Researcher: The target is a leucine-rich repeat domain-containing protein from Cyanophyceae, possibly just one domain of it.

Target sequence: MTAQEVLELIQRAKDERAWELDLSNKNLTEIPPEIAQLTSLPRLDLGHNQIREIPEALAQLTSLQGLYLNNNQIRKIPGALAQLTSLRFLLLSNNPGDLRRNNIPARQSLCRRIRQAINGTLSKRKSPARNQQR

Starting nanobody (VHH): QVQLQESGGGLVQAGGSLRLSCAASGSTISDDIMGWYRQAPGKQRELLASINPNGITDYADSVKDRFTISRDNAKNTVYLQINSLKPEDTAVYYCNSRYIPEYGKPESYWGQGTQVTVSS

Structure prediction before any mutation:
Amino acid sequence: MTAQEVLELIQRAKDERAWELDLSNKNLTEIPPEIAQLTSLPRLDLGHNQIREIPEALAQLTSLQGLYLNNNQIRKIPGALAQLTSLRFLLLSNNPGDLRRNNIPARQSLCRRIRQAINGTLSKRKSPARNQQR
Amino acid sequence: QVQLQESGGGLVQAGGSLRLSCAASGSTISDDIMGWYRQAPGKQRELLASINPNGITDYADSVKDRFTISRDNAKNTVYLQINSLKPEDTAVYYCNSRYIPEYGKPESYWGQGTQVTVSS
């Protein structure tokens, strides 16, 4: 997918106040900086790309409830992601193994605390499984 | 499974104010994106205001600075303060709850609405 096509998807998601932006499997090597404009976006799928870095600007998406970064080339989780206090779902599987060694206590603690803050509500709320591809 | 009940509508003079309430039952709404919409006769339903679980709000330009959305998660309730009312604000006002699951479409629930009528 070209950079211009990605920018058009971002602009459309902003204009429509979309509940999700799906940029999975787009052969992305970086997270486009324009993504920071989606301050109201609840769910962002960047899985199955070749992303190497998570920009600190991603922390501007303070309405995010789901962030999927699985199956990328990410080596470092910026501390700014702790600002995503609404985050309920964080997928980081299948990224370089050193990621867990270099920052495992902080990243595990961040993920655990975010999941713990969400689990009390999730355990009382049913989520029908309509999407079989994830 | 979430049920929403709006209240607080009625007849009000132009320039007046009302406080609309949306009480939720069946499930908590603390993780939900809550919204207020309105629909006048012959028009499409329009989004007025939304509030995320973390308290971030968004407003339509037409009501910016006159309407204020808020939430009280302890009471499982959302409010819309509607000030400086004009006759063109006359409509049925609806509460909406949107829950974002881990996968799949959002779950969306609507109340039955409350009538607001603004006299000149």

How does the nanobody sit?

Modeller: Every complex here is modelled, so structures and binding outcomes alike are predictions, not measurements. Numbering is sequential along each chain, with no antibody scheme.

The binder's CDR3 backbone hydrogen-bonds to the target's R43, Y68 and R88, while its Y99, I100, E102 and P106 rest against the target's R88, P42, F89 and W19, respectively. In CDR2, N52 and N54 hydrogen-bond to the target's T62, S63 and S86 region, and I33 of CDR1 touches target P42. Salt bridges link binder D31 to target R88, binder D58 to target R17, and binder D32 and E107 to target R125.

Researcher: What happens with N52D in CDR2 and Y99M in CDR3?

Modeller: That design comes out far behind the start in the prediction. Binder N52 hydrogen-bonds to target S63, while binder Y99 hydrogen-bonds to target R88 and lies against it and R125. After the swaps, no reliable placement emerges. Methionine lacks tyrosine's ring and hydroxyl, and aspartate adds a charge, so either could be responsible. The start remains the incumbent, the best design so far.

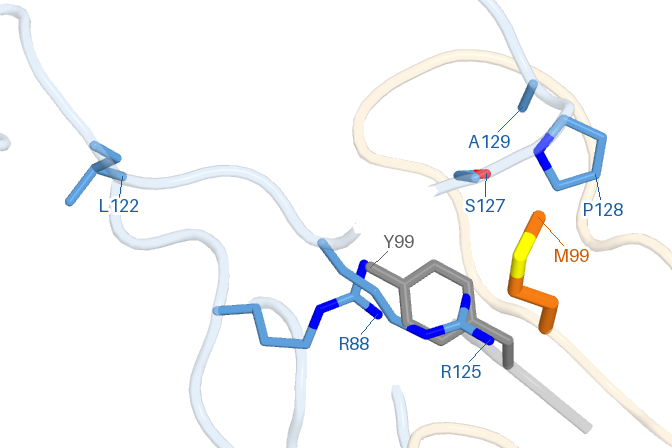
Y99M near target R88 and R125, with the old side chain gray, the new one orange and target residues blue. These views use one predicted model apiece and draw its polar contacts as dashes; the discussion ignores those that don't recur across predictions.

Researcher: And D32W, in CDR1?

Modeller: It is predicted to weaken binding. The salt bridge to target R125 disappears, and the tryptophan finds no lasting partner. The binder shifts, gaining contacts with target S40, Q65 and S86, but its S27 and T28 leave target R125 and its D31 no longer rests against target R88. Lost charge, added bulk or both may drive the shift. The incumbent stays.

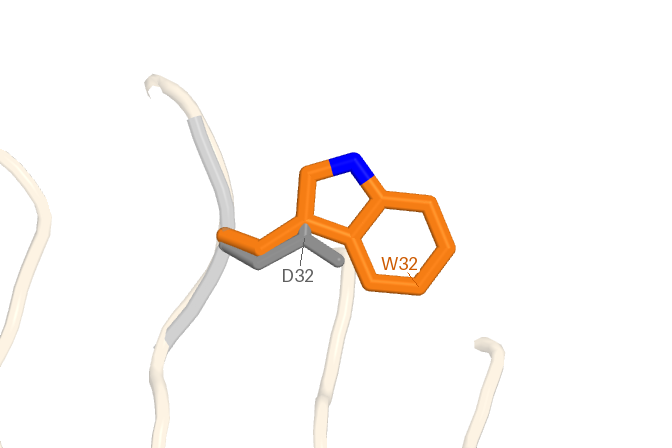
D32W, with the old binder laid onto the new pose and no target residue close enough to draw.

Researcher: How about N52H with P101R, in CDR2 and CDR3?

Modeller: The calculation favors this pair, and it becomes the incumbent. Histidine trades the hydrogen bond to target S63 for a fit against both S40 and S63, plausibly because its ring covers more surface. Arginine keeps proline's backbone hydrogen bond to target R43. Binder I100 also reaches target W19, while binder S27 and T28 let go of target R125. Neither swap can take the credit alone.

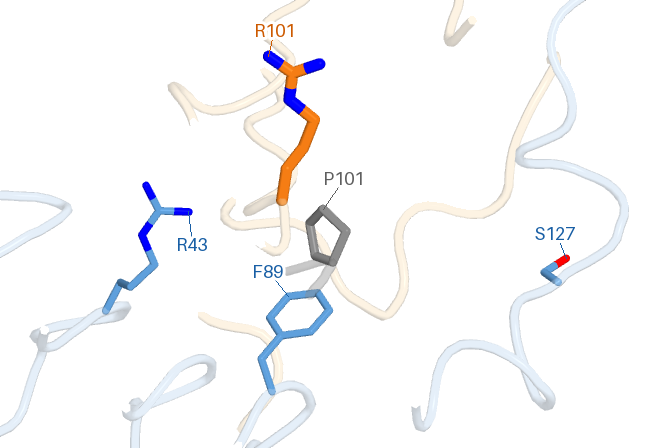
P101R beside target R43, F89 and S127.

Researcher: What do I33L in CDR1 and P106M in CDR3 do?

Modeller: They make the nanobody much less likely to bind, by the model. In the incumbent, I33 meets target P42 and P106 meets target W19, but the new design has no dependable pose. Both replacements are hydrophobic, so the trouble may be shape or backbone flexibility: leucine branches differently from isoleucine, and methionine lacks proline's restraining ring. Both swaps are dropped.

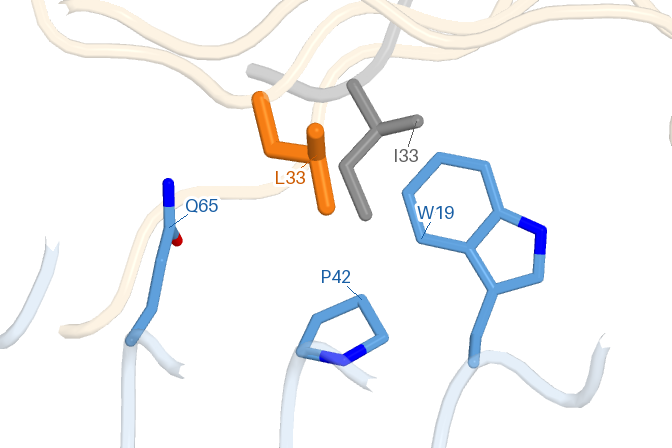
I33L with target W19, P42 and Q65.

Researcher: Take I56G in CDR2 together with E102M in CDR3.

Modeller: This design comes out ahead in the prediction, and both swaps carry forward. Binder I56 only grazes the target around S40 and T62, and glycine makes no sustained contact. At binder position 102, methionine keeps the backbone hydrogen bonds to target R43 and Y68 and extends the side-chain contact from target F89 to L91 as well. An uncharged, flexible chain should suit that oily strand surface better than glutamate, though the glycine may contribute too.

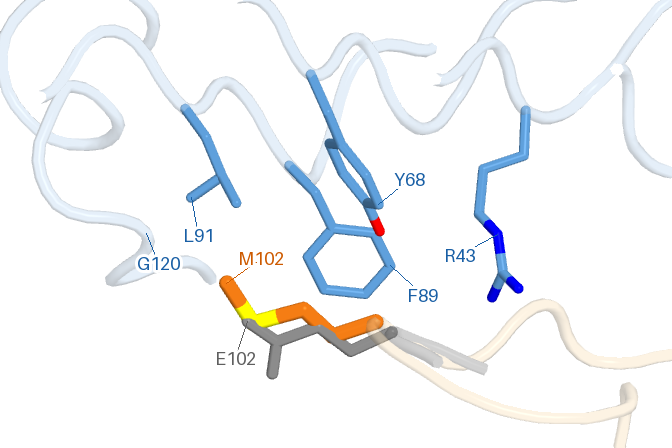
E102M among target R43, Y68, F89 and L91.

Researcher: Where do T28S in CDR1 and P53V in CDR2 leave things?

Modeller: About level in the prediction, so the incumbent stands. By now binder T28 hydrogen-bonds to the backbone of target K126; serine stays against that residue without the hydrogen bonding. Valine, like the proline it replaces, just skims target Q65 and S86. The changes may be minor or may offset each other.

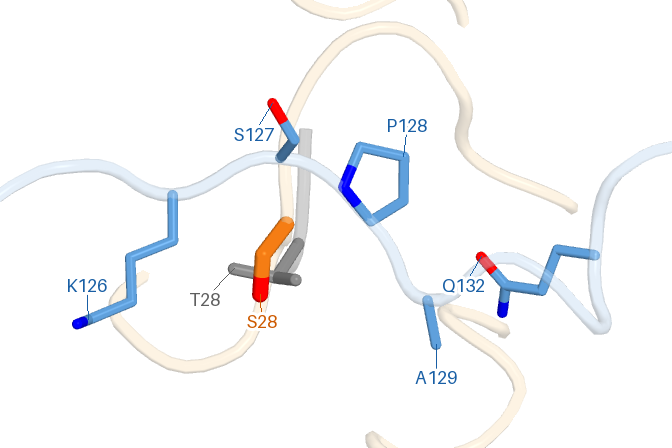
T28S near target K126, S127 and P128.

Researcher: What about R101G alone, in CDR3?

Modeller: It is strongly disfavored by the calculation and is not kept. Binder R101 hydrogen-bonds to target R43 through its backbone, which glycine could do in principle, yet the model cannot settle on a complex. Since proline and arginine both support that bond, a positive charge seems unnecessary. More likely, glycine leaves the loop too flexible to present its backbone to the target.

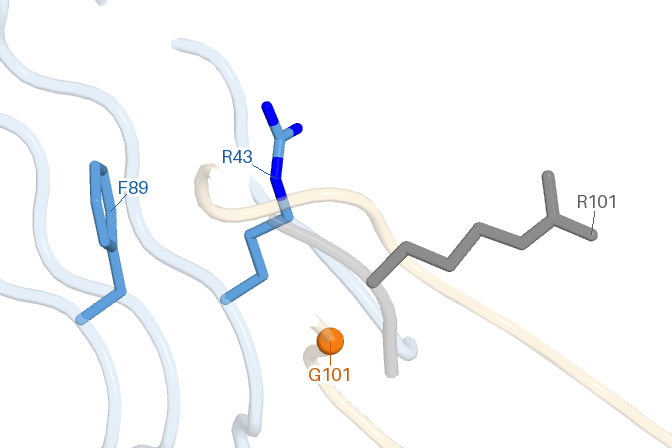
R101G alongside target R43 and F89.

Researcher: How does CDR3 respond to Y99E plus P106R?

Modeller: The pair is predicted to weaken binding greatly, leaving the incumbent in place. Binder Y99 lies against target R88 and R125, hydrogen-bonding to the former and to the latter's backbone, and binder P106 rests on target W19. No trustworthy pose survives the swaps. Glutamate might look a natural partner for arginines, but it has no flat ring for them to lean on. Losing the proline could matter just as much.

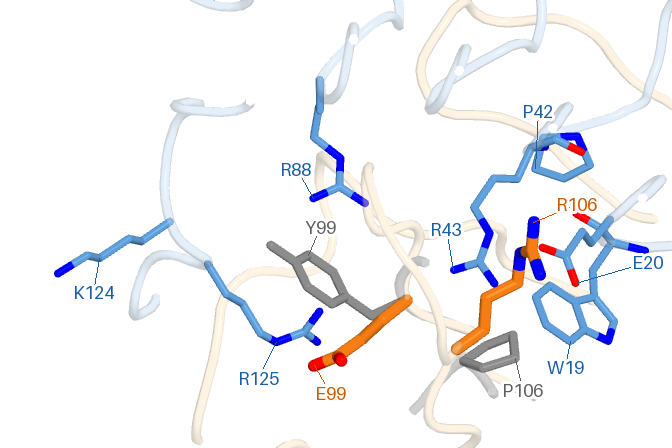
Y99E and P106R laid onto the earlier design's pose, near target W19, R88 and R125.

Researcher: What comes of G26Y in CDR1 and E107Y in CDR3?

Modeller: Predicted binding hardly moves, and neither is adopted. Binder G26 brushes target S127 and P128, and its replacement brushes only P128. Binder E107 is by now only just within reach of target R125, and tyrosine there holds no regular contact. At the rim, these rings apparently find little to cover.

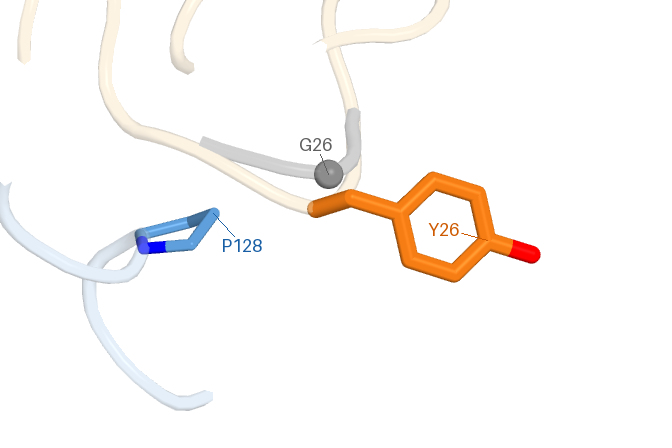
G26Y next to target P128.

Researcher: And P53I by itself, in CDR2?

Modeller: That design is more likely to bind, by the model, and takes over as incumbent. Where proline only skims target Q65 and S86, isoleucine sits firmly against them. It wins even though binder T28 loses its hydrogen bonding to target K126 and binder D31 stops leaning on target R88. Valine does not make this closer contact, which suggests isoleucine's extra carbon bridges a gap, although valine appears only alongside T28S.

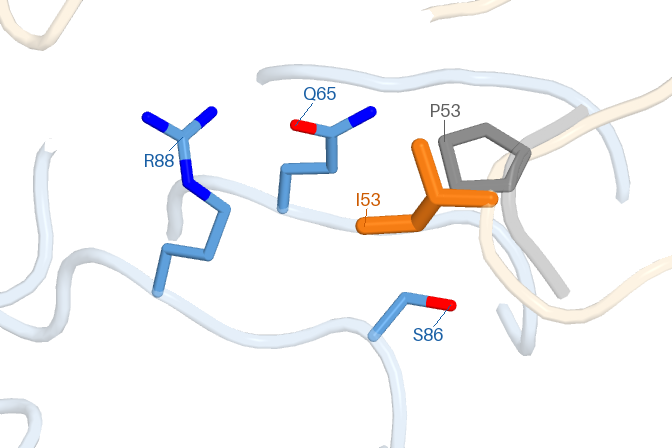
P53I with target Q65, S86 and R88.

Researcher: What follows from Y99S and Y103V, both in CDR3?

Modeller: The design falls far behind in the prediction, and the incumbent holds. Binder Y99 engages target R88 and the backbone of R125, whereas binder Y103 only lightly touches target R43, Y68 and L91. With both rings gone, the binder has no convincing position. Serine keeps a hydroxyl but lacks tyrosine's reach, making position 99 the likelier cause, though Y103 might help shape the loop.

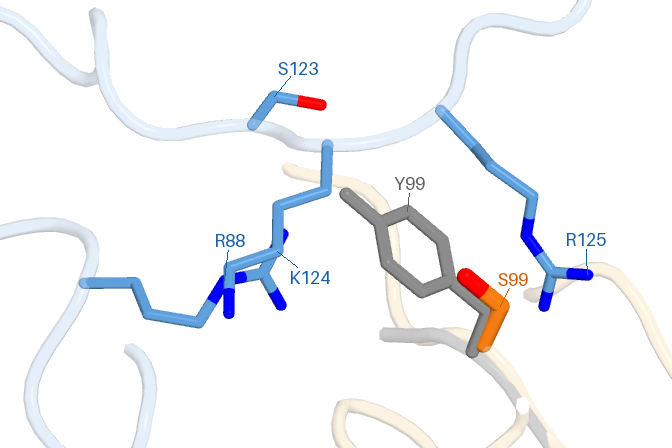
Y99S laid onto the earlier design's pose, near target R88, K124 and R125.

Researcher: What does D32N do in CDR1?

Modeller: The calculation has no real preference, so aspartate stays. In this incumbent, binder D32 scarcely reaches target R125, and asparagine has no consistent contact. With the starting salt bridge already gone, removing the charge seems to cost little. D32W differs in both size and background, so these results need not conflict.

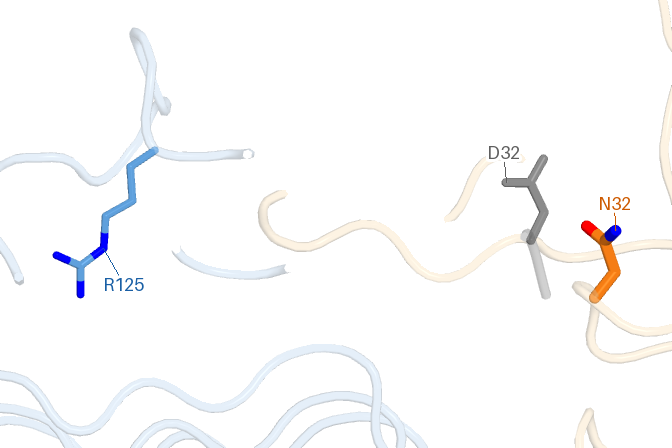
D32N near target R125.

Researcher: How do K105P and S108E fare in CDR3?

Modeller: They roughly tie with the incumbent in the prediction and are not carried forward. Proline lies against target W19 just as lysine does, and binder position 108 stays clear of the target as either serine or glutamate. Binder I100 picks up contact with target R43, to no evident benefit.

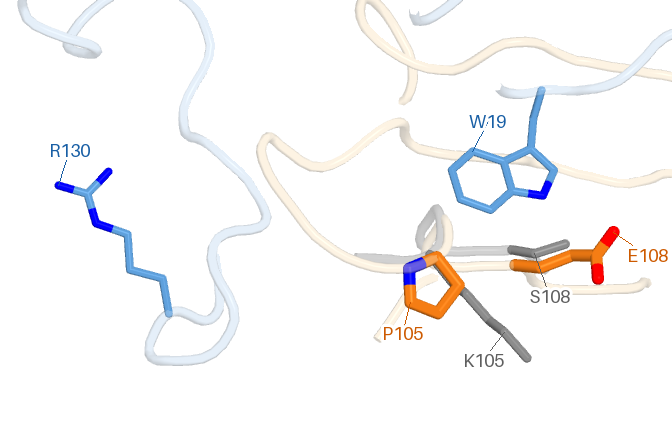
K105P and S108E, with target W19 and R130.

Researcher: And K105P without S108E?

Modeller: Predicted binding is again essentially unchanged, and the incumbent keeps its lysine. Either side chain rests on target W19, so the tryptophan probably asks for a hydrocarbon surface here and gains little from the charge.

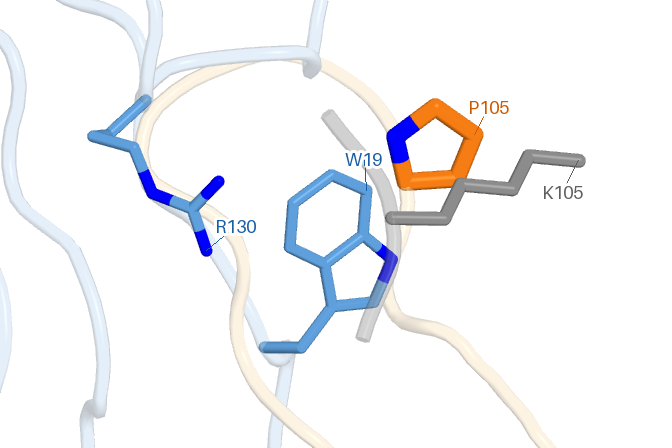
K105P with target W19 and R130.

Researcher: What about S27Q in CDR1 with I100W in CDR3?

Modeller: The calculation disfavors them heavily, and both are discarded. Unlike serine, glutamine reaches target R125 and hydrogen-bonds to it. Tryptophan keeps isoleucine's contact with target P42 and backbone bond to target R88, but trades target Q65 for W19, E20 and R43. Binder I33 and R98 also reach target W19, and binder Y103 settles against target L91. However, binder R101 loses its backbone bond to target R43, and binder P106 leaves target W19. The bulky ring may push CDR3 out of place, though the swaps are not separated. Added contacts need not mean a better fit.

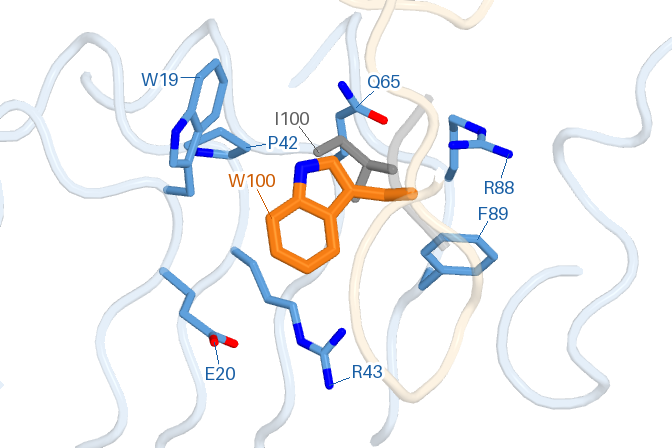
I100W among target W19, E20, P42, R43, Q65 and R88.

Researcher: Which design is best overall?

Modeller: The one carrying N52H, P53I, I56G, P101R and E102M. It comes out far ahead of the start in the prediction, and the model is confident in its interface.

Final sequence: QVQLQESGGGLVQAGGSLRLSCAASGSTISDDIMGWYRQAPGKQRELLASIHINGGTDYADSVKDRFTISRDNAKNTVYLQINSLKPEDTAVYYCNSRYIRMYGKPESYWGQGTQVTVSS

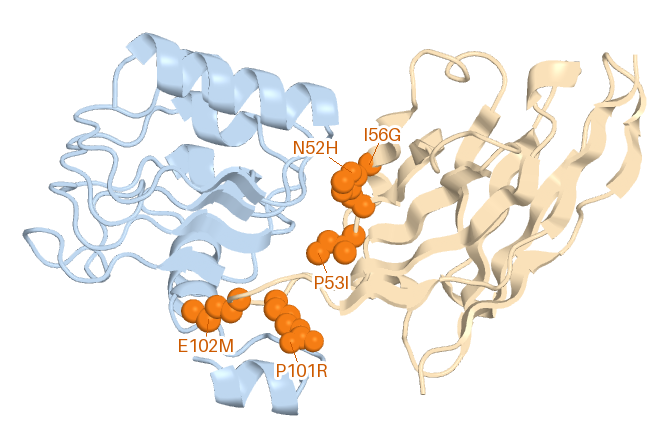
The final complex, with the target pale blue, the binder pale orange and side chains that differ from the start as orange spheres.

Researcher: So what does this target want from a binder?

Modeller: The predictions favor a CDR3 whose backbone hydrogen-bonds to the target: binder positions 101, 102 and 104 to R43, 102 to Y68, and 100 to R88. Around that, they favor tyrosine at binder 99 against target R88, isoleucines at 33 and 100 by target P42, methionine at 102 over target F89 and L91, and proline at 106 on target W19, with lysine or proline at 105.

In CDR2, the clearest gain is isoleucine at 53 against target Q65 and S86. It is flanked by H52 against target S40 and S63, and by hydrogen bonds from binder N54, D58 and Y59 to target T62, S40 and R17, respectively. The starting salt bridges are absent from the final interface, and swaps at binder 26, 107 and 108 bring no predicted gain.

The calculation argues against glycine at binder 101 and tryptophan at 32. It also cautions against replacing I33, Y99 or P106, or enlarging I100, although those swaps appear only in pairs.